# Fitting a nanobody to an aromatic patch on Protease I

The site on bacterial Protease I posed a problem of mixed chemistry. Its strands displayed aromatic rings, a leucine and a proline, while nearby helices carried charged and polar groups. A binder had to cover the greasy surface and also accommodate neighbors that interact well with water.

Target sequence: MDQPLAGKSIAILVANGFEELEMTEPQRALLKTGATLRTISPEQGLVNGWHGKSWGHYFPVDKQVGEVLGADYDMLLLPGGERSVTKLQQSAHTRRIVGHFLDAGKPIAAIDQGIQLLAIPGKLKGRTLAAPEVVRAELEAAGGKISDEALVVDNVTITALGHDELAAFVEQVVKVFSEAAAVRKAA

Starting nanobody (VHH): QVQLQESGGGLVQAGGSLRLSCAASGRTFSIYAMGWFRQAPGKEREFVATVFWGDGRIVYADFVKGRFTLSRDNAKNMVYLQMNSLKPEDTAVYYCGALLGPGSSGGDYGEMYWGQGTQVTVSS

Backbone model:
């Protein structure tokens, strides 16, 4: 079968309390493309997801945020979860990693509260994003333009408001990441 | 399913040592990772240490700072937590946890099983 992301690595940035499906659904789809996925976290050993209204499952942490250079990864996935995003915002490593992807023009996909992480480096000028109302001010301060659409694809940046968009988000992540990989091969 | 039995807790003075043991029984061939968490009153359960069954990698929480050592006996499906230089802040119920099945970044998740916990009390 065609494996458009064979040889590509995808970083997934989460902390305890991340919305489980916002990681596991994209993971399942991206694995079919041949991509290597790595769960990156400030948590040690295991990271605990959030499912519905309670704590969910535990997942292995592949790399600590302090061990990761953005340059080691081709693409970045940012799931939501209020606790997870709050924890990640407290780490300078998050700013460094997200900043690299923005500076390098590399594919980034963010959903739900994960969109807030895009604001941290202050480098959103020229980008159009979907964003929940509660984070609009932060994204605009970082230079971003907020669309009324629930899912936005702007070049290689994908943003989606939340659960209602998850299926469409997964489809766009696979499409956009695969197209970005194909362009780099041709260049 | 897996059953986990902790032992080795107790009361010890600050600076002392304790060794916790956890025995797994049942569907032990499915264990992906096994280790220790702790919970102090009024706080959320926190990670202490785990070993991953496939490659033997051991991971510790930052607060351990070399004071605790995790080891395992694969033949007996046992893990041990040697706790040295204990501090009053280490007082908690210590839970053995086992993650079964794939808990990888492959979009699958594993089931986490817990023991009943063993009390560790460190007096000043």
């Amino acid at each position: 079968m065609d494996q458009p992301l064979a040889g590509k690595s995808i970083a997934i940035l989460v902390a305890n309390g991340f919305e489980e499906l916002e990681m596991t659904e994209p993971q399942r789809a991206l694995l079919k493309t041949g991509a290597t996925l790595r769960t990156i976290s400030p948590e040690q050993g295991l990271v605990n997801g959030w499912h519905g209204k309670s704590w969910g499952h535990y997942f292995p942490v592949d790399k600590q945020v302090g061990e990761v250079l953005g340059a080691d990864y081709d693409m970045l996935l940012l799931p939501g979860g209020e606790r997870s995003v709050t924890k990640l915002q407290q780490s300078a490593h998050t700013r460094r990693i997200v900043g690299h992807f923005l500076d390098a023009g590399k594919p980034i996909a963010a959903i739900d509260q994960g969109i807030q992480l895009l604001a941290i480096p202050g480098k959103l000028k020229g980008r159009t994003l979907a964003a929940p109302e509660v984070v609009r001010a932060e994204l605009e301060a970082a230079g971003g333009k907020i669309s009324d659409e629930a899912l936005v694809v702007d070049n290689v940046t994908i943003t989606a408001l939340g659960h209602d968009e998850l299926a469409a988000f997964v489809e766009q992540v696979v499409k956009v990441f695969s197209e970005a990989a194909a362009v780099r091969k041709a260049a | 399913q897996v059953q986990l039995q902790e032992s080795g807790g107790g009361l010890v003075q600050a600076g002392g040592s304790l060794r916790l043991s956890c025995a797994a029984s049942g569907r032990t061939f499915s264990i992906y990772a096994m280790g220790w968490f702790r919970q102090a009153p009024g706080k959320e359960r926190e990670f202490v240490a785990t070993v991953f069954w496939g490659d033997g990698r051991i991971v510790y929480a930052d607060f351990v700072k070399g004071r605790f050592t995790l080891s395992r006996d694969n033949a007996k499906n046992m893990v041990y937590l040697q706790m040295n230089s204990l501090k009053p802040e280490d007082t908690a119920v210590y839970y053995c946890g086992a993650l079964l099945g794939p808990g990888s970044s492959g979009g699958d998740y594993g089931e986490m099983y817990w023991g009943q916990g063993t009390q560790v009390t460190v007096s000043s």

All structures and rankings here were computed, so any statement about binding is a prediction with no affinity measurement behind it. Residues are numbered sequentially along each chain, not by an antibody scheme.

In the starting model, the nanobody's F37, M112 and W114 gathered around target Y58, with F37 also reaching L46. Binder Y32 and F52 rested on target P60, and binder Y109 lay against target H57 and F59. Binder F47, V59 and D62 met the target's Q44–G45 loop, while binder E44 formed a salt bridge with target R83.

Each variant was built on the current lead, the best design up to that point, and compared with it. Substitutions always refer to the nanobody.

## CDR3 along the target's strands

G107K replaced a CDR3 glycine that had no stable contact with the target. The variant ranked about level with the starting design, which remained the current lead. The lysine found no partner either, suggesting that its charge stayed in solvent.

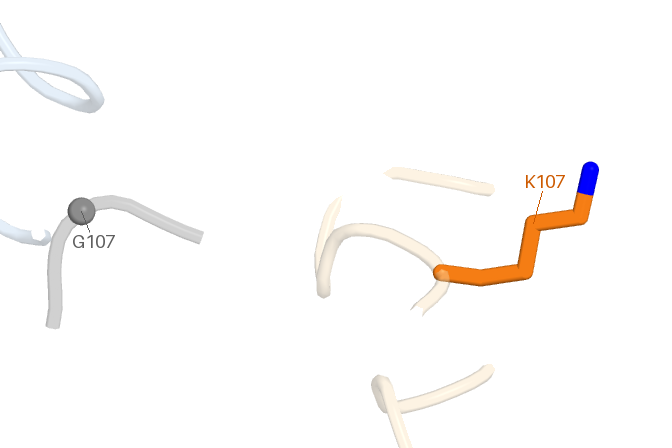
G107K with the old binder laid onto the new pose, the old residue in gray and the new in orange; target residues, blue in these close-ups, are too distant to appear. The close-ups each come from a single predicted structure, whose polar contacts are dashed; some don't hold up in repeat predictions, and the text doesn't count them.

S105T added a methyl group to another CDR3 residue without a lasting contact. Again the ranking was essentially unchanged, and the substitution was not kept. Threonine also made no regular contact, so the extra carbon apparently had nothing to cover.

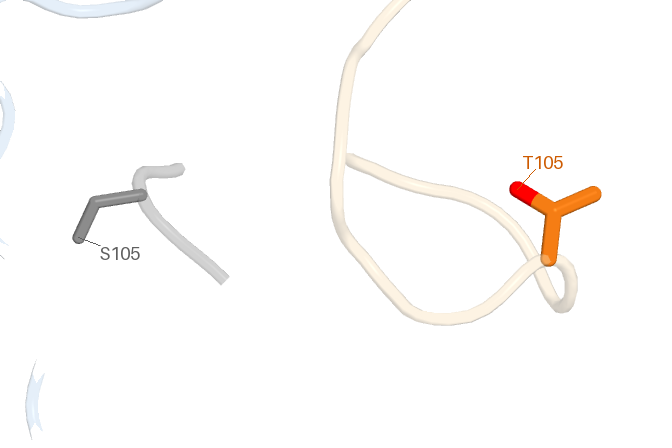
S105T with the old binder laid onto the new pose and no target residue near enough to draw.

The next variant paired L99V with G103L in CDR3. L99 had only grazed target L46 and Y58, and G103 had no consistent contact. This pair ranked lower. V99 packed against target L46, L103 reached target P60, and binder G110 gained a backbone-to-backbone hydrogen bond with target Y58. These gains did not explain the drop, and neither substitution could be blamed alone.

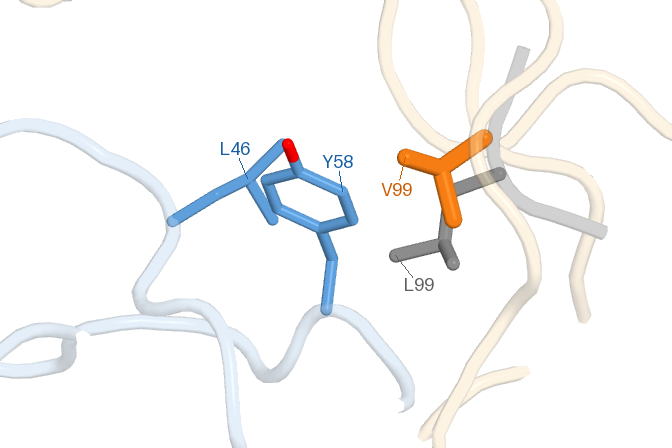
L99V beside target L46 and Y58.

L99K put a charge on that same lightly touching leucine, while G106A changed a CDR3 glycine with no settled contact. The variant ranked far lower, and no reliable binding pose emerged. Stripping water from a lysine beside target L46 and Y58 would probably be costly, although the alanine may also have restricted the loop.

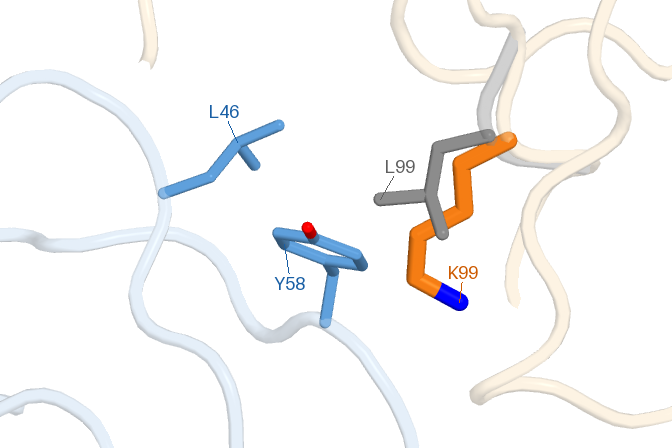
L99K near target L46 and Y58, with the variant laid onto the earlier design's pose.

P102V and G110P removed one proline from CDR3 and introduced another. P102 had no stable contact, and G110 had just brushed target H57 and Y58. The combination ranked higher and became the current lead. P110 packed against target F59, while V102 showed no persistent contact. Proline restricts the backbone and offers a nonpolar ring that suits an aromatic face, a plausible source of the gain, but the two changes were never separated.

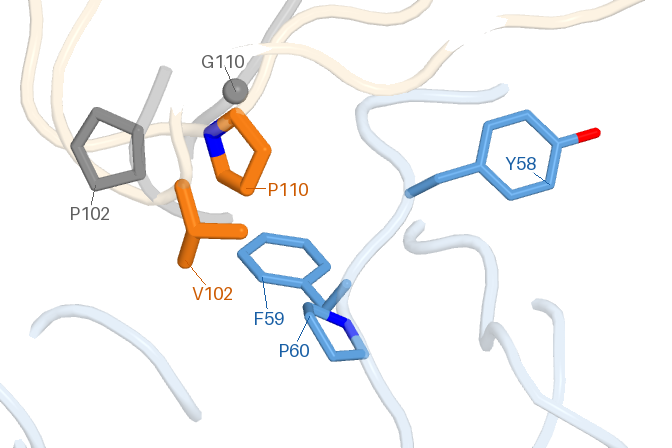
G110P and P102V with target Y58, F59 and P60.

## CDR3 between the strands and the helix

In this new lead, binder L99 packed against target Y58 and P60. Binder Y109 lay against target T24, H57 and F59 and formed a hydrogen bond to T24. Changing both, with L99E and Y109F, gave a variant that ranked far lower and had no dependable pose. A carboxylate in the leucine's nonpolar setting was a likely cause, though this pair could not rule out the lost hydroxyl.

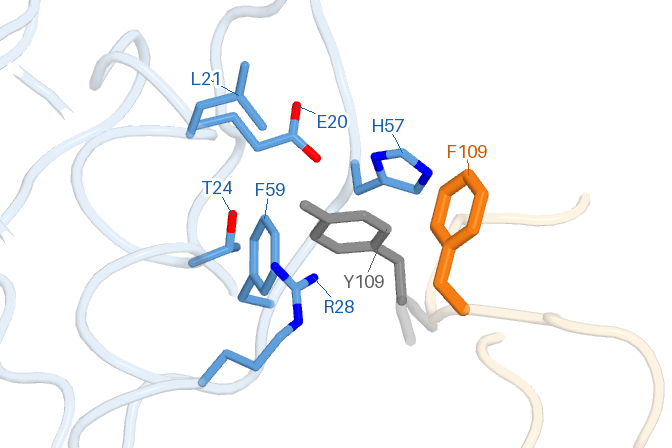
Y109F near target T24, H57 and F59, with the variant laid onto the earlier design's pose.

E111N neutralized a CDR3 glutamate that made no steady contact with the target. It ranked lower. N111 made none either, while binder E44 gained a hydrogen bond to target W55 and binder Y109 reached target E20. The contacts left the decline unexplained; the glutamate may have mattered through loop shape or overall charge.

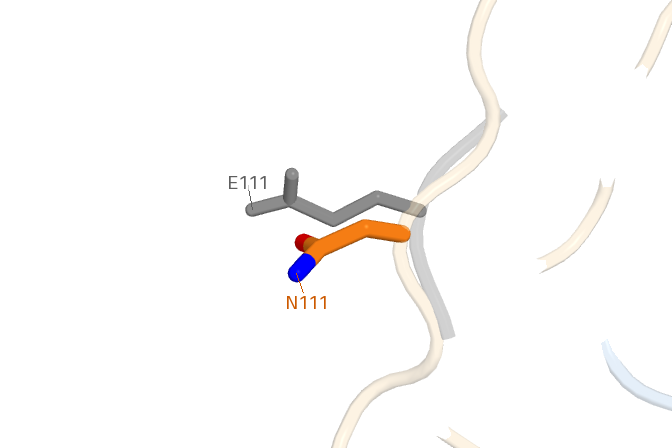
E111N, with no target residue close enough to draw.

I58T altered a CDR2 residue with no regular target contact, and Y109E replaced the ring lying on target T24, H57 and F59. Together they ranked far lower. T58 remained without a partner. E109 kept only the H57 contact and sat close to target E20, so repulsion between the acids and lost packing were likely contributors, though I58T could not be cleared.

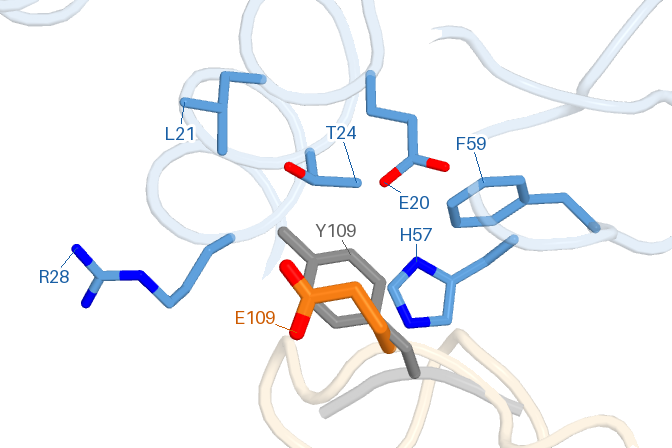
Y109E among target E20, T24, H57 and F59.

L99W, made alone, greatly enlarged the side chain resting on target Y58 and P60. The ranking fell far below that of the current lead. W99 packed against target L46, F59 and P60 and hydrogen-bonded to the Y58 backbone, but the whole pose moved. Binder R57 gained a salt bridge and a backbone hydrogen bond with target D62, and binder Y109 reached target Q27. Meanwhile, binder E44 lost its salt bridge to target R83, and binder F52 and V59 left target G45. The indole seemed too bulky to fit without disrupting contacts elsewhere.

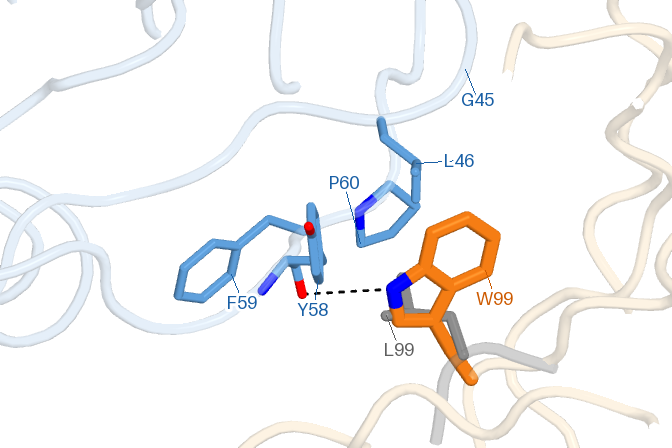
L99W with target L46, Y58, F59 and P60, with the old binder laid onto the new pose.

## The side chains around target P60 and G45

Y32V and L99V shortened two neighbors of target P60: the CDR1 tyrosine that packed against it and the leucine that also touched target Y58. This variant ranked far lower, and the prediction settled on no trustworthy pose. Valine is hydrophobic but short and branched near the backbone, so the pair may have left P60 poorly covered.

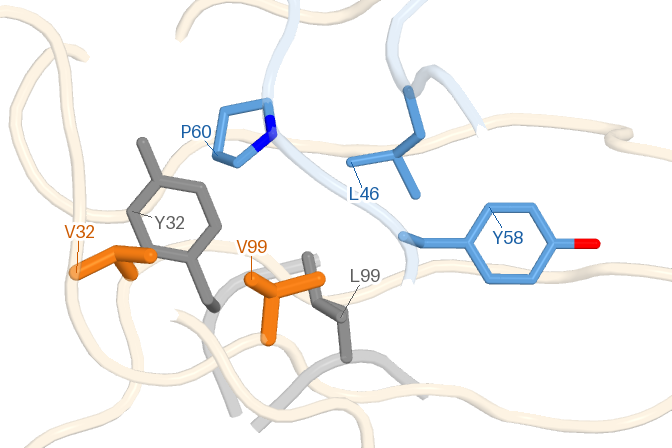
L99V and Y32V with target L46, Y58 and P60.

Y32F and Y109F removed the hydroxyls from two tyrosines, one on target P60 and the other on target T24, H57 and F59. The variant ranked about even with the current lead and was not adopted. F32 still packed against P60. F109 lost the hydrogen bond but kept its packing partners and added target E20 and L21. Nonpolar surface appeared to matter more than either hydroxyl.

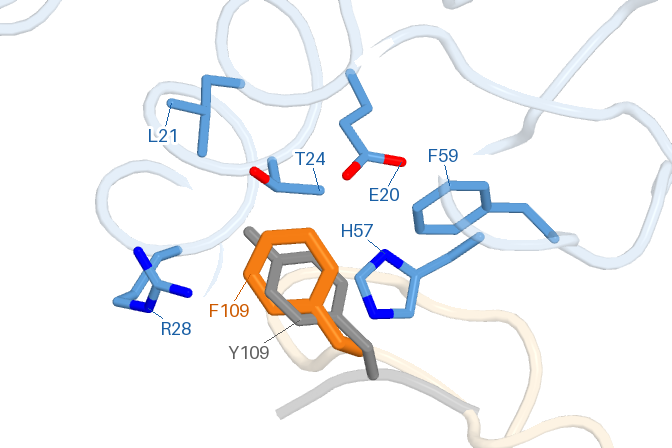
Y109F with target E20, L21, T24, H57 and F59.

Y32F, at the P60 contact, was next combined with F52V in CDR2, where the phenylalanine lay against target G45 in the current lead. The result ranked far lower, with no credible pose. Because Y32F had been tolerated in the previous pair, suspicion fell on F52V. Glycine leaves its backbone exposed, and a broad ring can probably cover it where valine falls short.

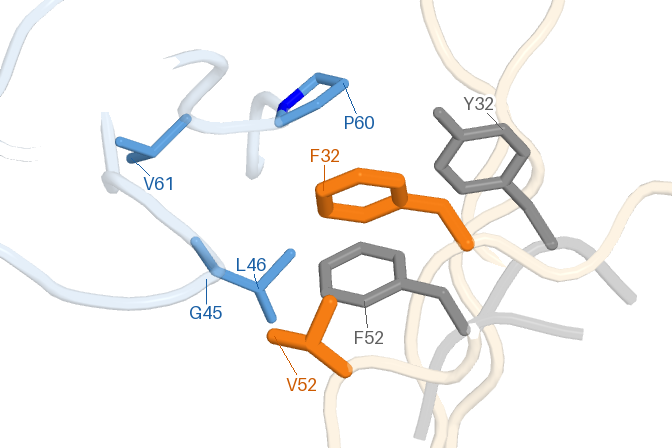
Y32F and F52V with target G45, L46, P60 and V61.

## The aromatic patch and its edges

L99T and Y109E made two packing residues more polar, the first beside target Y58 and P60 and the second against target T24, H57 and F59. The variant ranked far lower and could not be placed reliably on the target. Both changes reduced nonpolar surface, and the glutamate again risked repulsion from target E20, but their shares could not be distinguished.

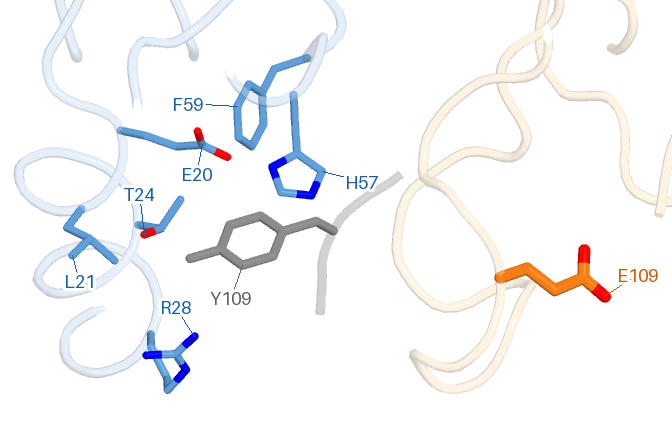
Y109E near target E20, T24, H57 and F59, with the variant laid onto the earlier design's pose.

Y109F by itself removed the hydroxyl from the ring that packed on target T24, H57 and F59 and hydrogen-bonded to T24. Its ranking roughly matched that of the current lead, which stayed in place. F109 retained the same packing partners. The hydrogen bond therefore looked dispensable, which also pointed to L99E as the main problem in the earlier L99E and Y109F pair.

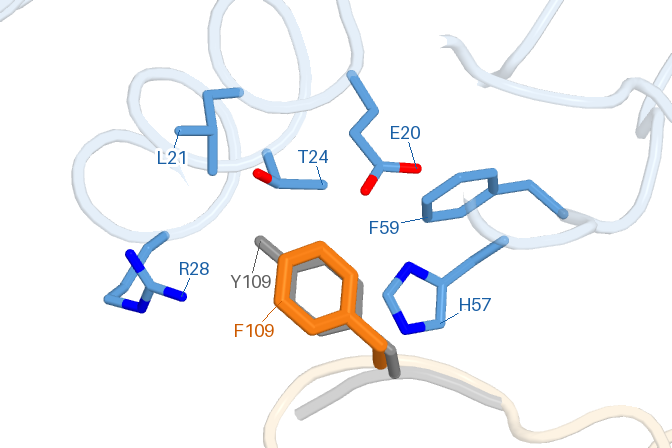
Y109F with target T24, H57 and F59.

F52I exchanged the ring on target G45 for a branched aliphatic side chain. It ranked lower. I52 held no lasting contact, and a new hydrogen bond from the backbone of binder G107 to target R28 evidently did not compensate. Together with the F52V variant, this suggested that position 52 needed the ring's reach or flatness as well as hydrophobicity.

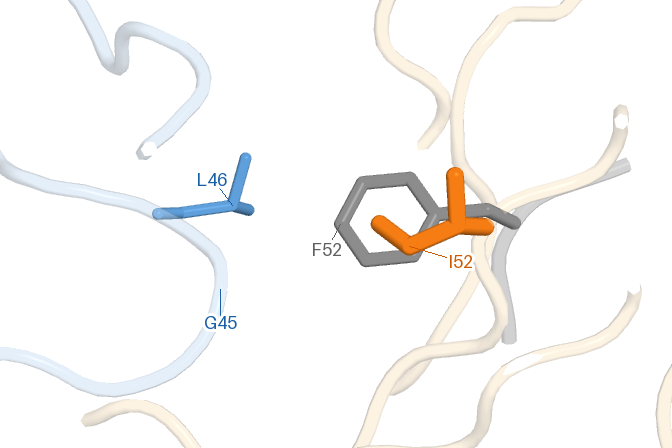
F52I beside target G45 and L46.

Y32L and L99V replaced the tyrosine on target P60 and the leucine on target Y58 and P60. The pair ranked far lower and yielded no convincing pose. Aromatic rings stack well on proline, so losing the ring at 32 may have hurt. However, every variant containing L99V had ranked lower, and the effect of Y32L was not isolated.

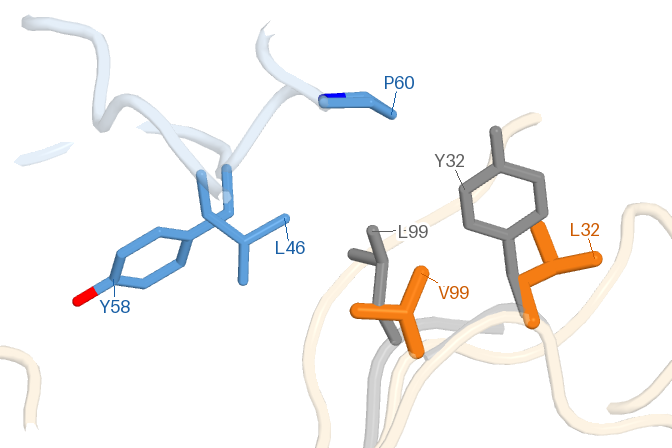
L99V and Y32L near target L46, Y58 and P60, with the variant laid onto the earlier design's pose.

M112I changed the CDR3 methionine that packed against target Y58. On its own, this substitution ranked far lower, leaving the pose unresolved. Methionine is unbranched and flexible, with a sulfur that interacts favorably with aromatic rings. Isoleucine's branch near the backbone may have fitted poorly where binder F37 and W114 also met Y58.

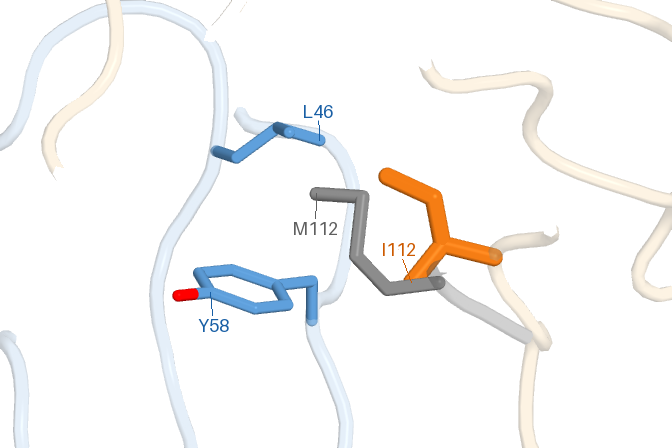
M112I with target L46 and Y58.

Y109L put an aliphatic side chain in place of the tyrosine that hydrogen-bonded to target T24 and packed against T24, H57 and F59. The variant ranked higher and became the current lead. L109 kept those packing partners without the hydrogen bond. Since phenylalanine had made little difference, leucine's smaller size or different shape probably suited the space better. Binder E44 also gained a hydrogen bond to target W55, but that bond had appeared in the lower-ranked E111N variant too, so it was no sure sign of improvement.

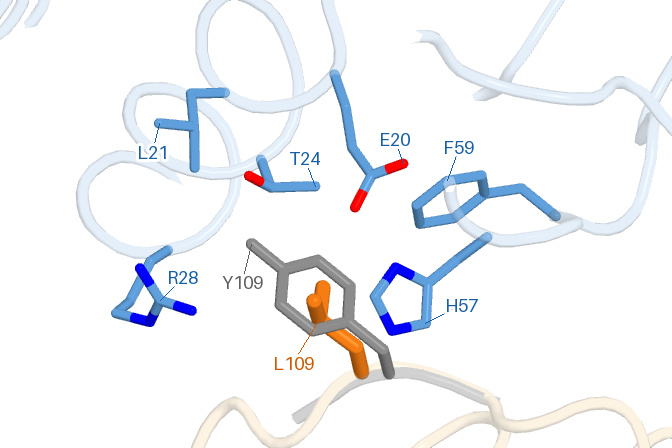
Y109L with target T24, H57 and F59.

## The whole interface

The best design overall carried P102V, G110P and Y109L. It ranked far higher than the starting nanobody, and its interface was predicted with moderate confidence. In its model, binder V102 also packed against target P60, and the backbone of binder G107 hydrogen-bonded to target R28.

Final sequence: QVQLQESGGGLVQAGGSLRLSCAASGRTFSIYAMGWFRQAPGKEREFVATVFWGDGRIVYADFVKGRFTLSRDNAKNMVYLQMNSLKPEDTAVYYCGALLGVGSSGGDLPEMYWGQGTQVTVSS

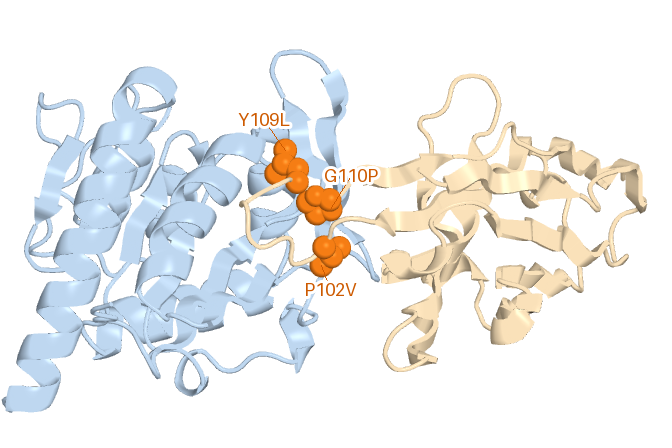
The final complex, with the target in pale blue, the binder in pale orange and the side chains that differ from the start as orange spheres.

The predictions favored close-fitting nonpolar cover over target H57, Y58, F59 and P60. On the binder, that meant leucine at 99, methionine at 112, leucine at 109 and proline at 110, the last tested only alongside valine at 102. They favored an aromatic ring at 52 against target G45 and probably at 32 against P60, along with the glutamate at 111 for reasons that remained unclear. The framework supplied F37 and W114 on target Y58, and polar links from binder E44 to target R83 and W55 and from binder D62 to target Q44, though none of these was varied.

The predictions disfavored variants with charged, shortened or oversized side chains at binder position 99, an acid at 109 near target E20, or branching close to the backbone at 52 or 112. Added contacts alone did not ensure a higher rank; the favored side chains were those that fitted the patch while leaving the rest of the interface in place.